The target is lactoylglutathione lyase from a Candidatus Bathyarchaeota archaeon.

Target sequence: MIEAIDHVEIVTRDMKKSIEFYTNVLGFSTHSRHKFDGSRGMTEIVYLKLGDSMLELLEFPDADEVGEGPQVGVRMFALRVSDMDEEVERLKGLGVEISQPPRNLGVSKRGEIKDPNGISIELRQW

Starting antibody Fv, numbered sequentially along each chain: VH: QVQLVQSGAEVKKPGSSVKVSCKASGYDFSVFAFHWVRQAPGQGLEWMGWIFASFGRSQYNEKFKGRVTITADKSTSTAYMELSSLRSEDTAVYYCARENDLTLYWGQGTTVTVSS VL: DIQMTQSPSSLSASVGDRVTITCKASQNIDDDLAWYQQKPGKAPKSLISSASTLQSGVPSRFSGSGSGTDFTLTISSLQPEDFATYFCQQFAVSPSTFGQGTKVEIK

Backbone model:
């Protein structure tokens, strides 16, 4: 029986910058971290946790940039927030790009931010 | 905190093999790298290798390649190190350690004595 | 392989003294350096990761600094329980190598 989404995987060119963002700005904590010799392109793997949620960061220094426009595949992931207006103001104060300002959708509020890799992240308040 | 529990002390004859176990209680075993490090009496620390079970990879110190085998059993959250063709200079304390954010958290150690 | 050279190999100091131990890498390892304390008959205990990040439960008298090839562990006011051997370890390049250790003796 499938029990849950175990993790989301994110490719980065700059592991230090990504760890700083996800830990210091978004509140994840480092769960595990390991460096490789780079012979297969990947130089580091990091698992981050927030509650029961887990992210896997993979460092590829020569990875391509995020493509422009719609692409087939995984698009983004979403983070639940308790107070959209407070969280957006906090993130703005830390210099985070608010790529879509909060909108009230009736039963929820939705916004978007960018991580340091150019990956879009949805913010959702229910 | 990390708790790593290693198997008990062993006395072995030259030419034989030893297999040391390291059980990682209460943690997600497969997303951590586990290292084996030994320390001969009065000596420093010598890295033997690591295993990363979820990534399906391991790496050995070339000094021990051919004599050391590091394995993992995800179902029991246990790592193993087997050293073959034992010699008296293999007498040491053998530690397992979990790699966390580029530092190690160590098991209690397993004394292996190789004597005739 | 990256060689890690510690200085001094041993030292004696009094309670309350400031103690400094250095670790030098044979090539750049950025800040990928950990420090450990090992008491006789015990497993090593992690003190510092990433050159300067103090580990949970470690007294604040311990601090680490450095980047590149030169690193320092400092004990600002030596306590009787700090009698131990201290090791550095680099995590930049496999195989992950250790310094030879620095023994701290309390007078």
């Amino acid at each position: 029986m499938i029990e849950a989404i175990d993790h989301v995987e994110i490719v980065t060119r700059d592991m230090k910058k990504s760890i700083e963002f996800y830990t210091n700005v978004l509140g994840f904590s480092t769960h595990s971290r390991h460096k490789f010799d780079g012979s297969r392109g990947m130089t580091e793997i990091v698992y981050l946790k927030l509650g029961d949620s887990m992210l896997e960061l993979l460092e590829f220094p020569d990875a391509d940039e995020v493509g422009e426009g719609p692409q087939v595949g995984v698009r983004m992931f979403a983070l639940r927030v308790s107070d959209m207006d407070e969280e957006v103001e906090r993130l703005k104060g830390l210099g985070v790009e608010i790529s879509q300002p909060p909108r009230n959708l009736g039963v929820s509020k939705r916004g978007e931010i960018k991580d340091p890799n150019g990956i879009s992240i949805e913010l959702r308040q229910w | 905190q990390v708790q790593l529990v290693q198997s008990g002390a062993e006395v072995k004859k030259p030419g034989s093999s030893v297999k040391v176990s390291c059980k990682a209680s209460g943690y997600d075993f497969s997303v951590f790298a586990f290292h084996w490090v030994r320390q001969a009496p009065g000596q420093g620390l010598e890295w033997m290798g690591w295993i990363f079970a979820s990534f399906g990879r391991s790496q050995y110190n070339e000094k021990f390649k051919g004599r050391v085998t590091i394995t993992a059993d995800k179902s029991t959250s246990t790592a193993y190190m087997e050293l073959s063709s034992l010699r008296s200079e293999d007498t040491a304390v053998y530690y397992c350690a979990r790699e966390n954010d580029l530092t190690l958290y160590w098991g209690q150690g397993t004394t292996v004595t190789v004597s005739s | 392989d990256i060689q890690m050279t510690q200085s001094p190999s041993s030292l004696s100091a009094s309670v309350g003294d400031r103690v400094t131990i250095t670790c030098k890498a044979s090539q750049n390892i950025d800040d990928d350096l950990a420090w450990y304390q090992q008491k006789p008959g015990k497993a090593p205990k992690s003190l510092i990761s990433s050159a300067s990040t103090l580990q949970s439960g470690v007294p604040s008298r311990f601090s680490g600094s450095g980047s590149g090839t030169d690193f320092t562990l400092t004990i600002s006011s030596l306590q009787p329980e700090d009698f131990a051997t201290y090791f550095c370890q680099q995590f930049a390049v496999s195989p992950s190598t250790f310094g030879q250790g620095t023994k701290v003796e309390i007078k």

All structures and binding effects described here are computed predictions rather than laboratory measurements.

Q: What does the heavy-chain replacement E99Q do to the starting design?

A: The candidate is predicted to bind much more weakly, with no reliable pose. E99, in CDR-H3, hydrogen-bonds to target H34 and rests against it. Glutamine is similar in size but neutral, which suggests that this histidine favors a carboxylate partner.

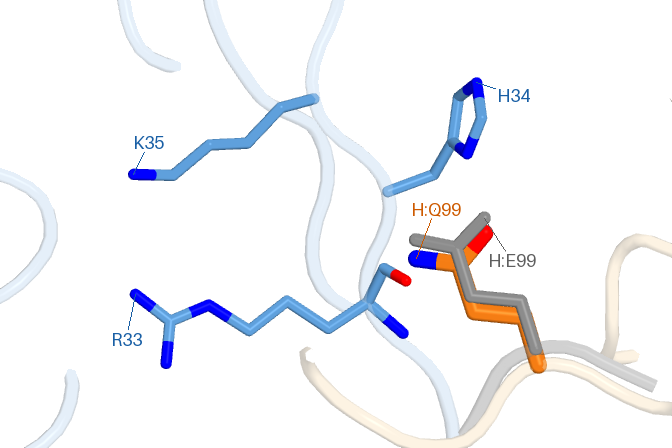
Heavy-chain E99Q is laid onto the earlier pose beside target R33, H34 and K35, with the old side chain gray, the new one orange and target residues blue. In every panel, a dashed line is a polar contact in that particular model; the discussion ignores those that don't recur across predictions.

Q: How does heavy-chain Q59H fare?

A: It is predicted to be tolerated, with no clear gain. Q59 in CDR-H2 only grazes target D37, and histidine makes no lasting contact, so little seems to be at stake. The starting sequence remains the working design.

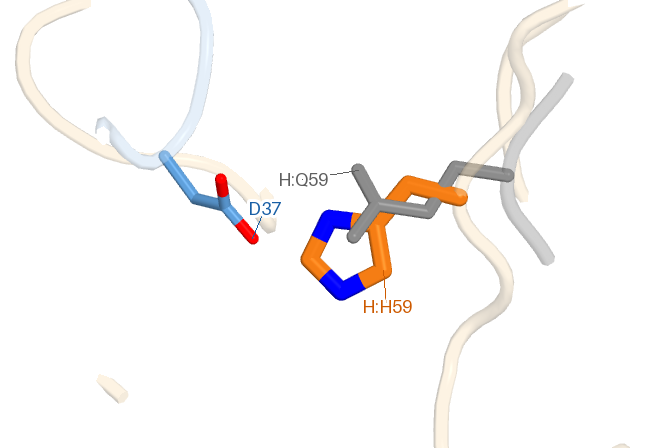
Heavy-chain Q59H is shown with target D37.

Q: What about light-chain D32W, in CDR-L1?

A: Predicted affinity falls sharply, and the complex cannot be modelled with confidence. D32 forms a salt bridge with target K35. Tryptophan removes the charge and adds a bulky ring, and either could be responsible.

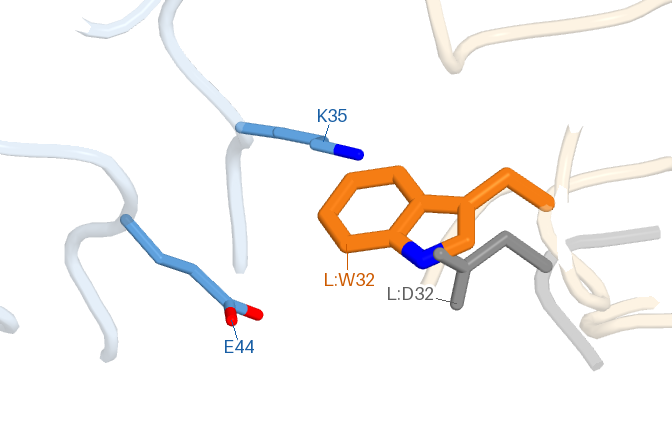
Light-chain D32W is shown with target K35 and E44.

Q: And light-chain D32E?

A: Predicted affinity rises. Glutamate keeps the bridge to target K35 and adds one to target K16, plausibly because it carries the same charge one carbon farther out. Light-chain D30 also pairs with target K16, heavy-chain R57 with target D37, and heavy-chain F52 meets target F36, although heavy-chain L102 leaves target K35. This becomes the working design.

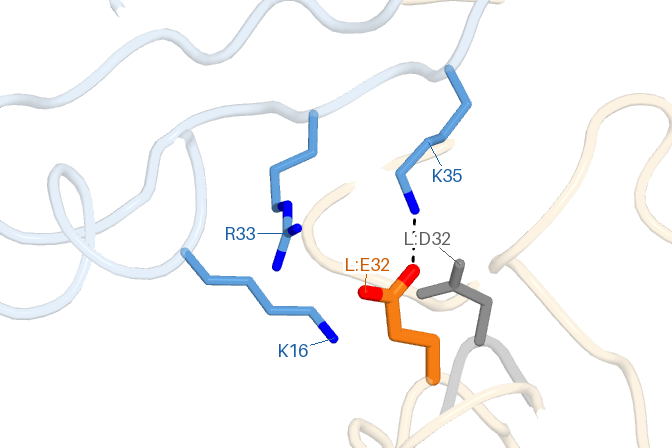
Light-chain D32E is shown with target K16, R33 and K35.

Q: What happens when heavy-chain F52Y is paired with light-chain F91Y?

A: The pair is predicted to be severely damaging and yields no dependable pose. Heavy-chain F52 lies against target H34, F36 and I45, while light-chain F91 makes a backbone hydrogen bond to target K35. Each ring gains a hydroxyl, but their effects cannot be separated here.

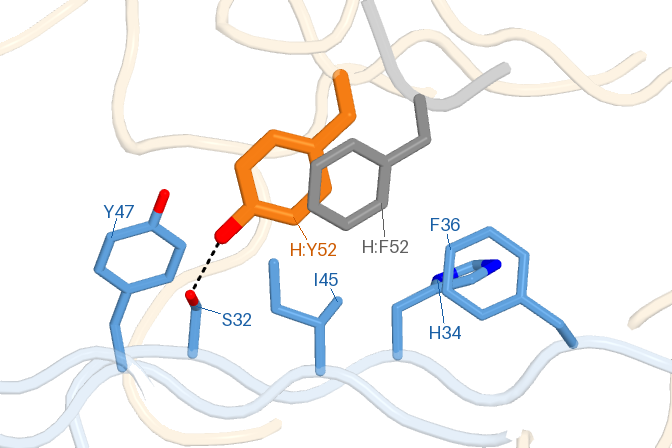
Heavy-chain F52Y is shown with target S32, H34, F36, I45 and Y47.

Q: What follows from heavy-chain D28T, in CDR-H1?

A: This candidate is predicted to bind more weakly. D28 touches and hydrogen-bonds to target H31, whereas threonine holds no stable contact. Heavy-chain F52 also loses target F36. An acidic side chain again appears to suit a target histidine.

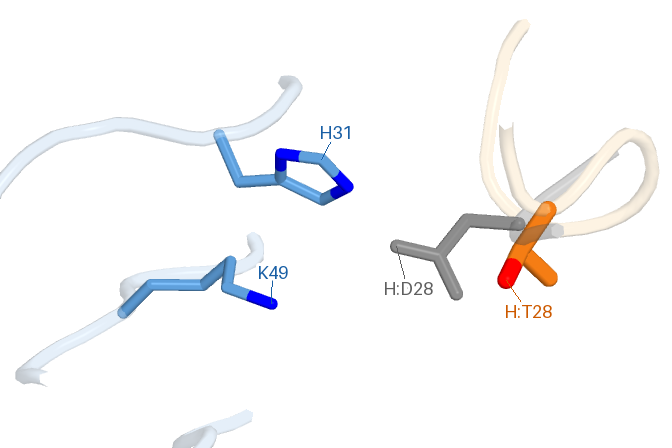
Heavy-chain D28T is shown with target H31 and K49.

Q: How do heavy-chain V31I, R57E and D101A fare together?

A: Predicted affinity is about unchanged, so none is kept. I31, like valine, makes a backbone hydrogen bond to target S32 and touches target Y47. R57 pairs with target D37 but sits near the like charge of target R40; E57 bridges to that arginine instead. A101 still touches target T30 but gives up the salt bridge to target R33. A gain and a loss may be cancelling.

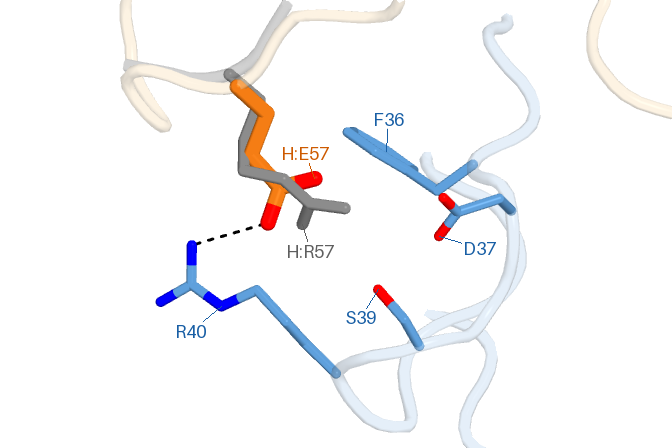
Heavy-chain R57E is shown with target F36, D37, S39 and R40.

Q: What about heavy-chain V31M and R57A with light-chain E32Y?

A: The combination is predicted to bind far more weakly. Heavy-chain M31 reaches target M54 but loses the backbone bond to target S32, and A57 is too short to keep hold of target F36 and D37. Light-chain Y32 hydrogen-bonds to target E44 but forfeits the bridges to target K16 and K35. The new contacts apparently fail to repay the losses, though no single replacement can be blamed.

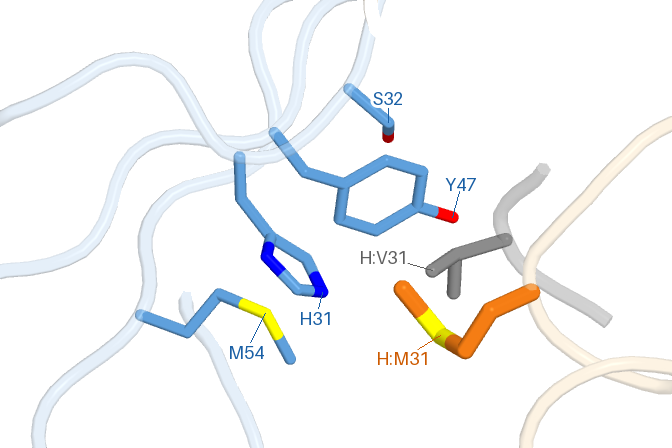
Heavy-chain V31M is shown with target H31, S32, Y47 and M54.

Q: What do heavy-chain S54G and L102V do together?

A: They are predicted to be advantageous, and both enter the working design. S54 only brushes target Y47, and glycine has no steady contact. V102 makes lighter contact with target R33 than leucine does, while heavy-chain F55 now reaches target F36. Smaller residues may let the loops settle differently, but the contacts do not clearly explain the gain.

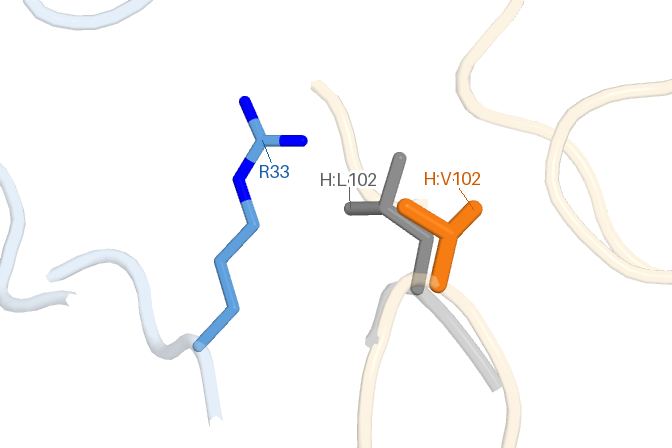
Heavy-chain L102V is shown with target R33.

Q: What does heavy-chain F52Y do by itself?

A: Predicted affinity drops steeply, and no convincing pose emerges. The phenylalanine sits against target H34, F36 and I45, a largely nonpolar patch. With these binder neighbors, an added hydroxyl may be hard to accommodate.

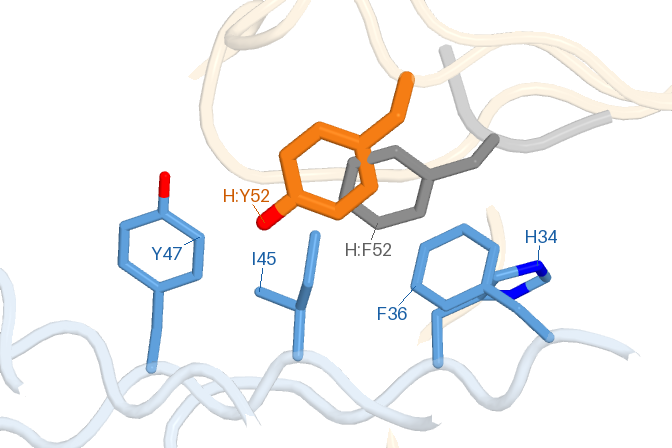
Heavy-chain F52Y is shown with target H34, F36, I45 and Y47.

Q: How about heavy-chain R57L and V102L with light-chain E32D?

A: This set is predicted to be strongly damaging. Heavy-chain L57 still touches target F36 and R40 but cannot pair with target D37. L102 leans on target R33 and K35, and heavy-chain F55 loses target F36. Light-chain E32, which bridges target R33 and K35 in the working design, keeps only the lysine once shortened. Lost charge pairs are a plausible cause.

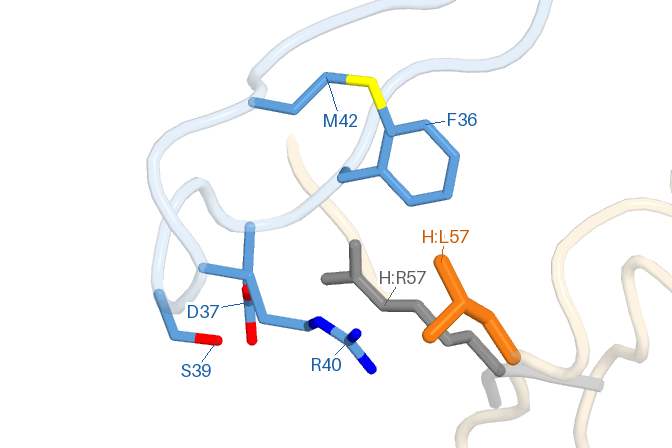
Heavy-chain R57L is shown with target F36, D37, S39, R40 and M42.

Q: What happens with heavy-chain F52Y, F55Y and R57E, all in CDR-H2?

A: The candidate is predicted to bind more tightly and becomes the working design. Y52 keeps the contacts with target H34, F36 and I45. Y55 leaves target F36, stays against target M42 and I45, and adds a hydrogen bond to target E56. E57 gives up target D37 but turns repulsion from target R40 into a salt bridge.

Since F52Y alone is predicted to be damaging, its effect seems to depend on its neighbors. The gain belongs to the combination, and the contacts do not reveal why Y52 now fits.

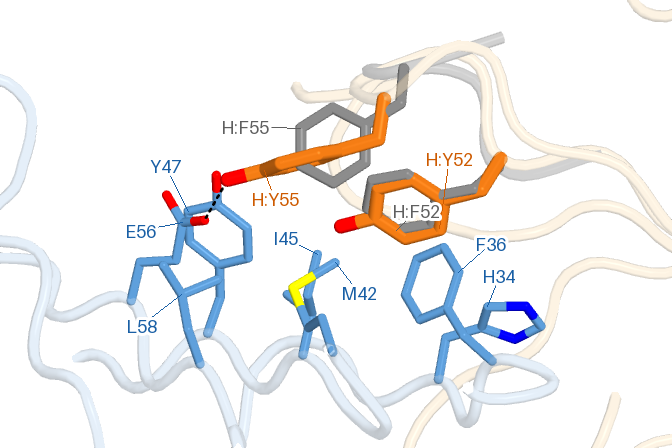
Heavy-chain F55Y and F52Y are shown with target H34, F36, M42, I45, Y47, E56 and L58.

Q: What is the effect of heavy-chain E57V and D101L?

A: Predicted affinity falls a long way. V57 keeps target F36 and L101 keeps target T30, but their salt bridges to target R40 and R33 vanish. The backbone bond between heavy-chain N100 and target R33 goes too, as does the bridge from light-chain D30 to target K16. Nonpolar contact seems a poor substitute for pairing with these arginines.

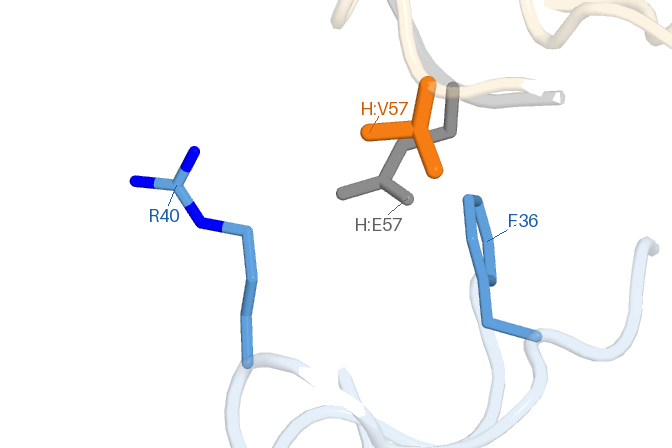
Heavy-chain E57V is shown with target F36 and R40.

Q: And heavy-chain F32Q with E57I?

A: Much weaker binding is predicted. F32 lies against target H31 and S32, a contact that glutamine does not sustain. I57 touches target F36 and R40 but offers no charge. Heavy-chain N100 and D101 also lose their bonds to target R33, suggesting a disturbance beyond the replaced residues.

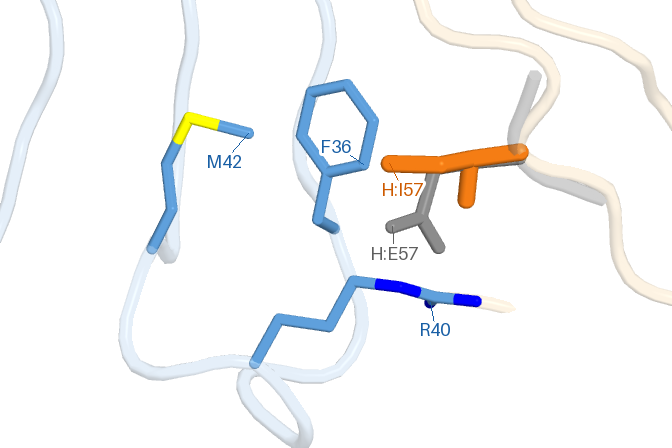
Heavy-chain E57I is shown with target F36, R40 and M42.

Q: How do heavy-chain V31I and T103L fare?

A: They are predicted to be highly damaging. I31 preserves the contacts with target S32 and Y47, and neither residue at heavy-chain 103 steadily touches the target. Yet heavy-chain E99 no longer rests on target H34, N100 loses its backbone bond to target R33, and D101 leaves target T30. V31I appeared earlier in a tolerated set, so T103L may be reshaping CDR-H3, although it is not tested alone.

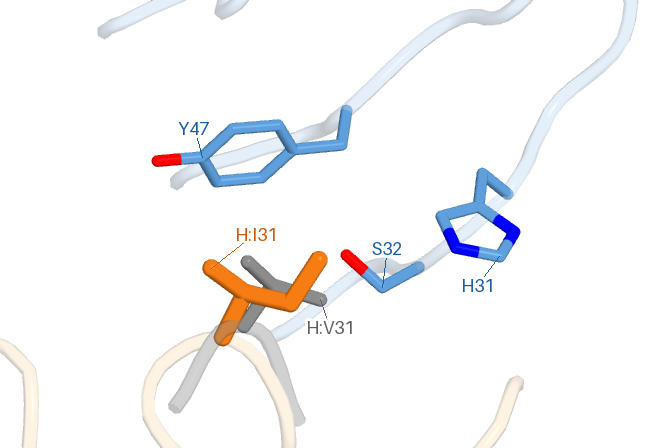
Heavy-chain V31I is shown with target H31, S32 and Y47.

Q: What about heavy-chain S58T with light-chain F91Y and V93T?

A: Predicted affinity falls. Heavy-chain 58 and light-chain 93 have no lasting target contact before or after, but light-chain Y91 loses the backbone bond to target K35. Heavy-chain Y55 gains target F36 while losing its bond to target E56, and heavy-chain W50 and E57 loosen from target F36 and R40, respectively. Small replacements may thus shift distant contacts.

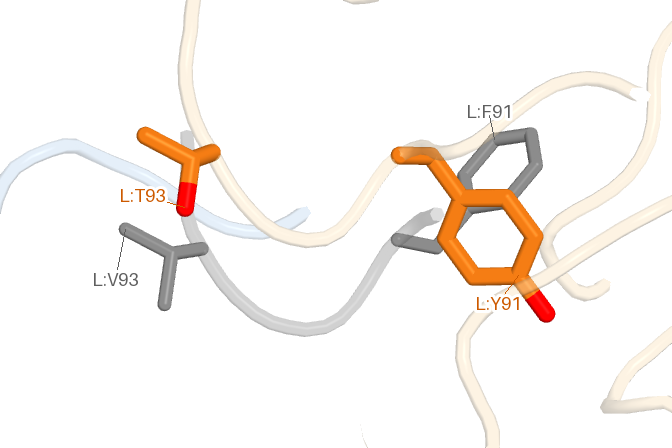
Light-chain F91Y and V93T are shown, with no target residue close enough to be drawn.

The best design overall carries light-chain D32E and heavy-chain F52Y, S54G, F55Y, R57E and L102V. It has a confidently modelled interface and is predicted to bind far more tightly than the start.

Final sequence: VH: QVQLVQSGAEVKKPGSSVKVSCKASGYDFSVFAFHWVRQAPGQGLEWMGWIYAGYGESQYNEKFKGRVTITADKSTSTAYMELSSLRSEDTAVYYCARENDVTLYWGQGTTVTVSS VL: DIQMTQSPSSLSASVGDRVTITCKASQNIDDELAWYQQKPGKAPKSLISSASTLQSGVPSRFSGSGSGTDFTLTISSLQPEDFATYFCQQFAVSPSTFGQGTKVEIK

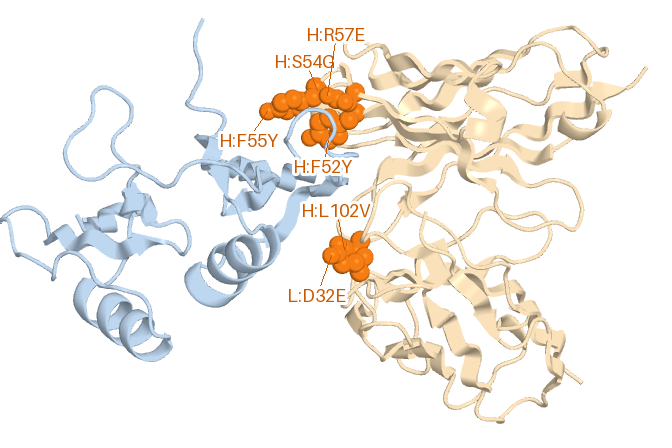
The whole final complex is shown with the target pale blue, the binder pale orange and side chains that differ from the start as orange spheres.

Against this target, the predictions favor acidic side chains facing its histidines and basic residues. Heavy-chain D28 and E99 meet target H31 and H34, heavy-chain E57 and D101 meet target R40 and R33, and light-chain D30 meets target K16. At light-chain 32, glutamate is preferred to aspartate and reaches both target R33 and K35.

Aromatic rings supply much of the rest: heavy-chain F32 against target H31 and S32, W50 and Y52 around target H34 and F36, and Y55 against target M42 and I45 with a hydrogen bond to target E56. The favored design also has small residues at heavy-chain 54 and 102, and keeps backbone bonds from heavy-chain V31 and N100 and light-chain F91 and A92 to target S32, R33 and K35.

The predictions argue against trading the acids for neutral or bulky residues, and against introducing heavy-chain Y52 without its accompanying replacements. They also suggest caution with loop positions such as heavy-chain 103, which may support the interface without touching the target.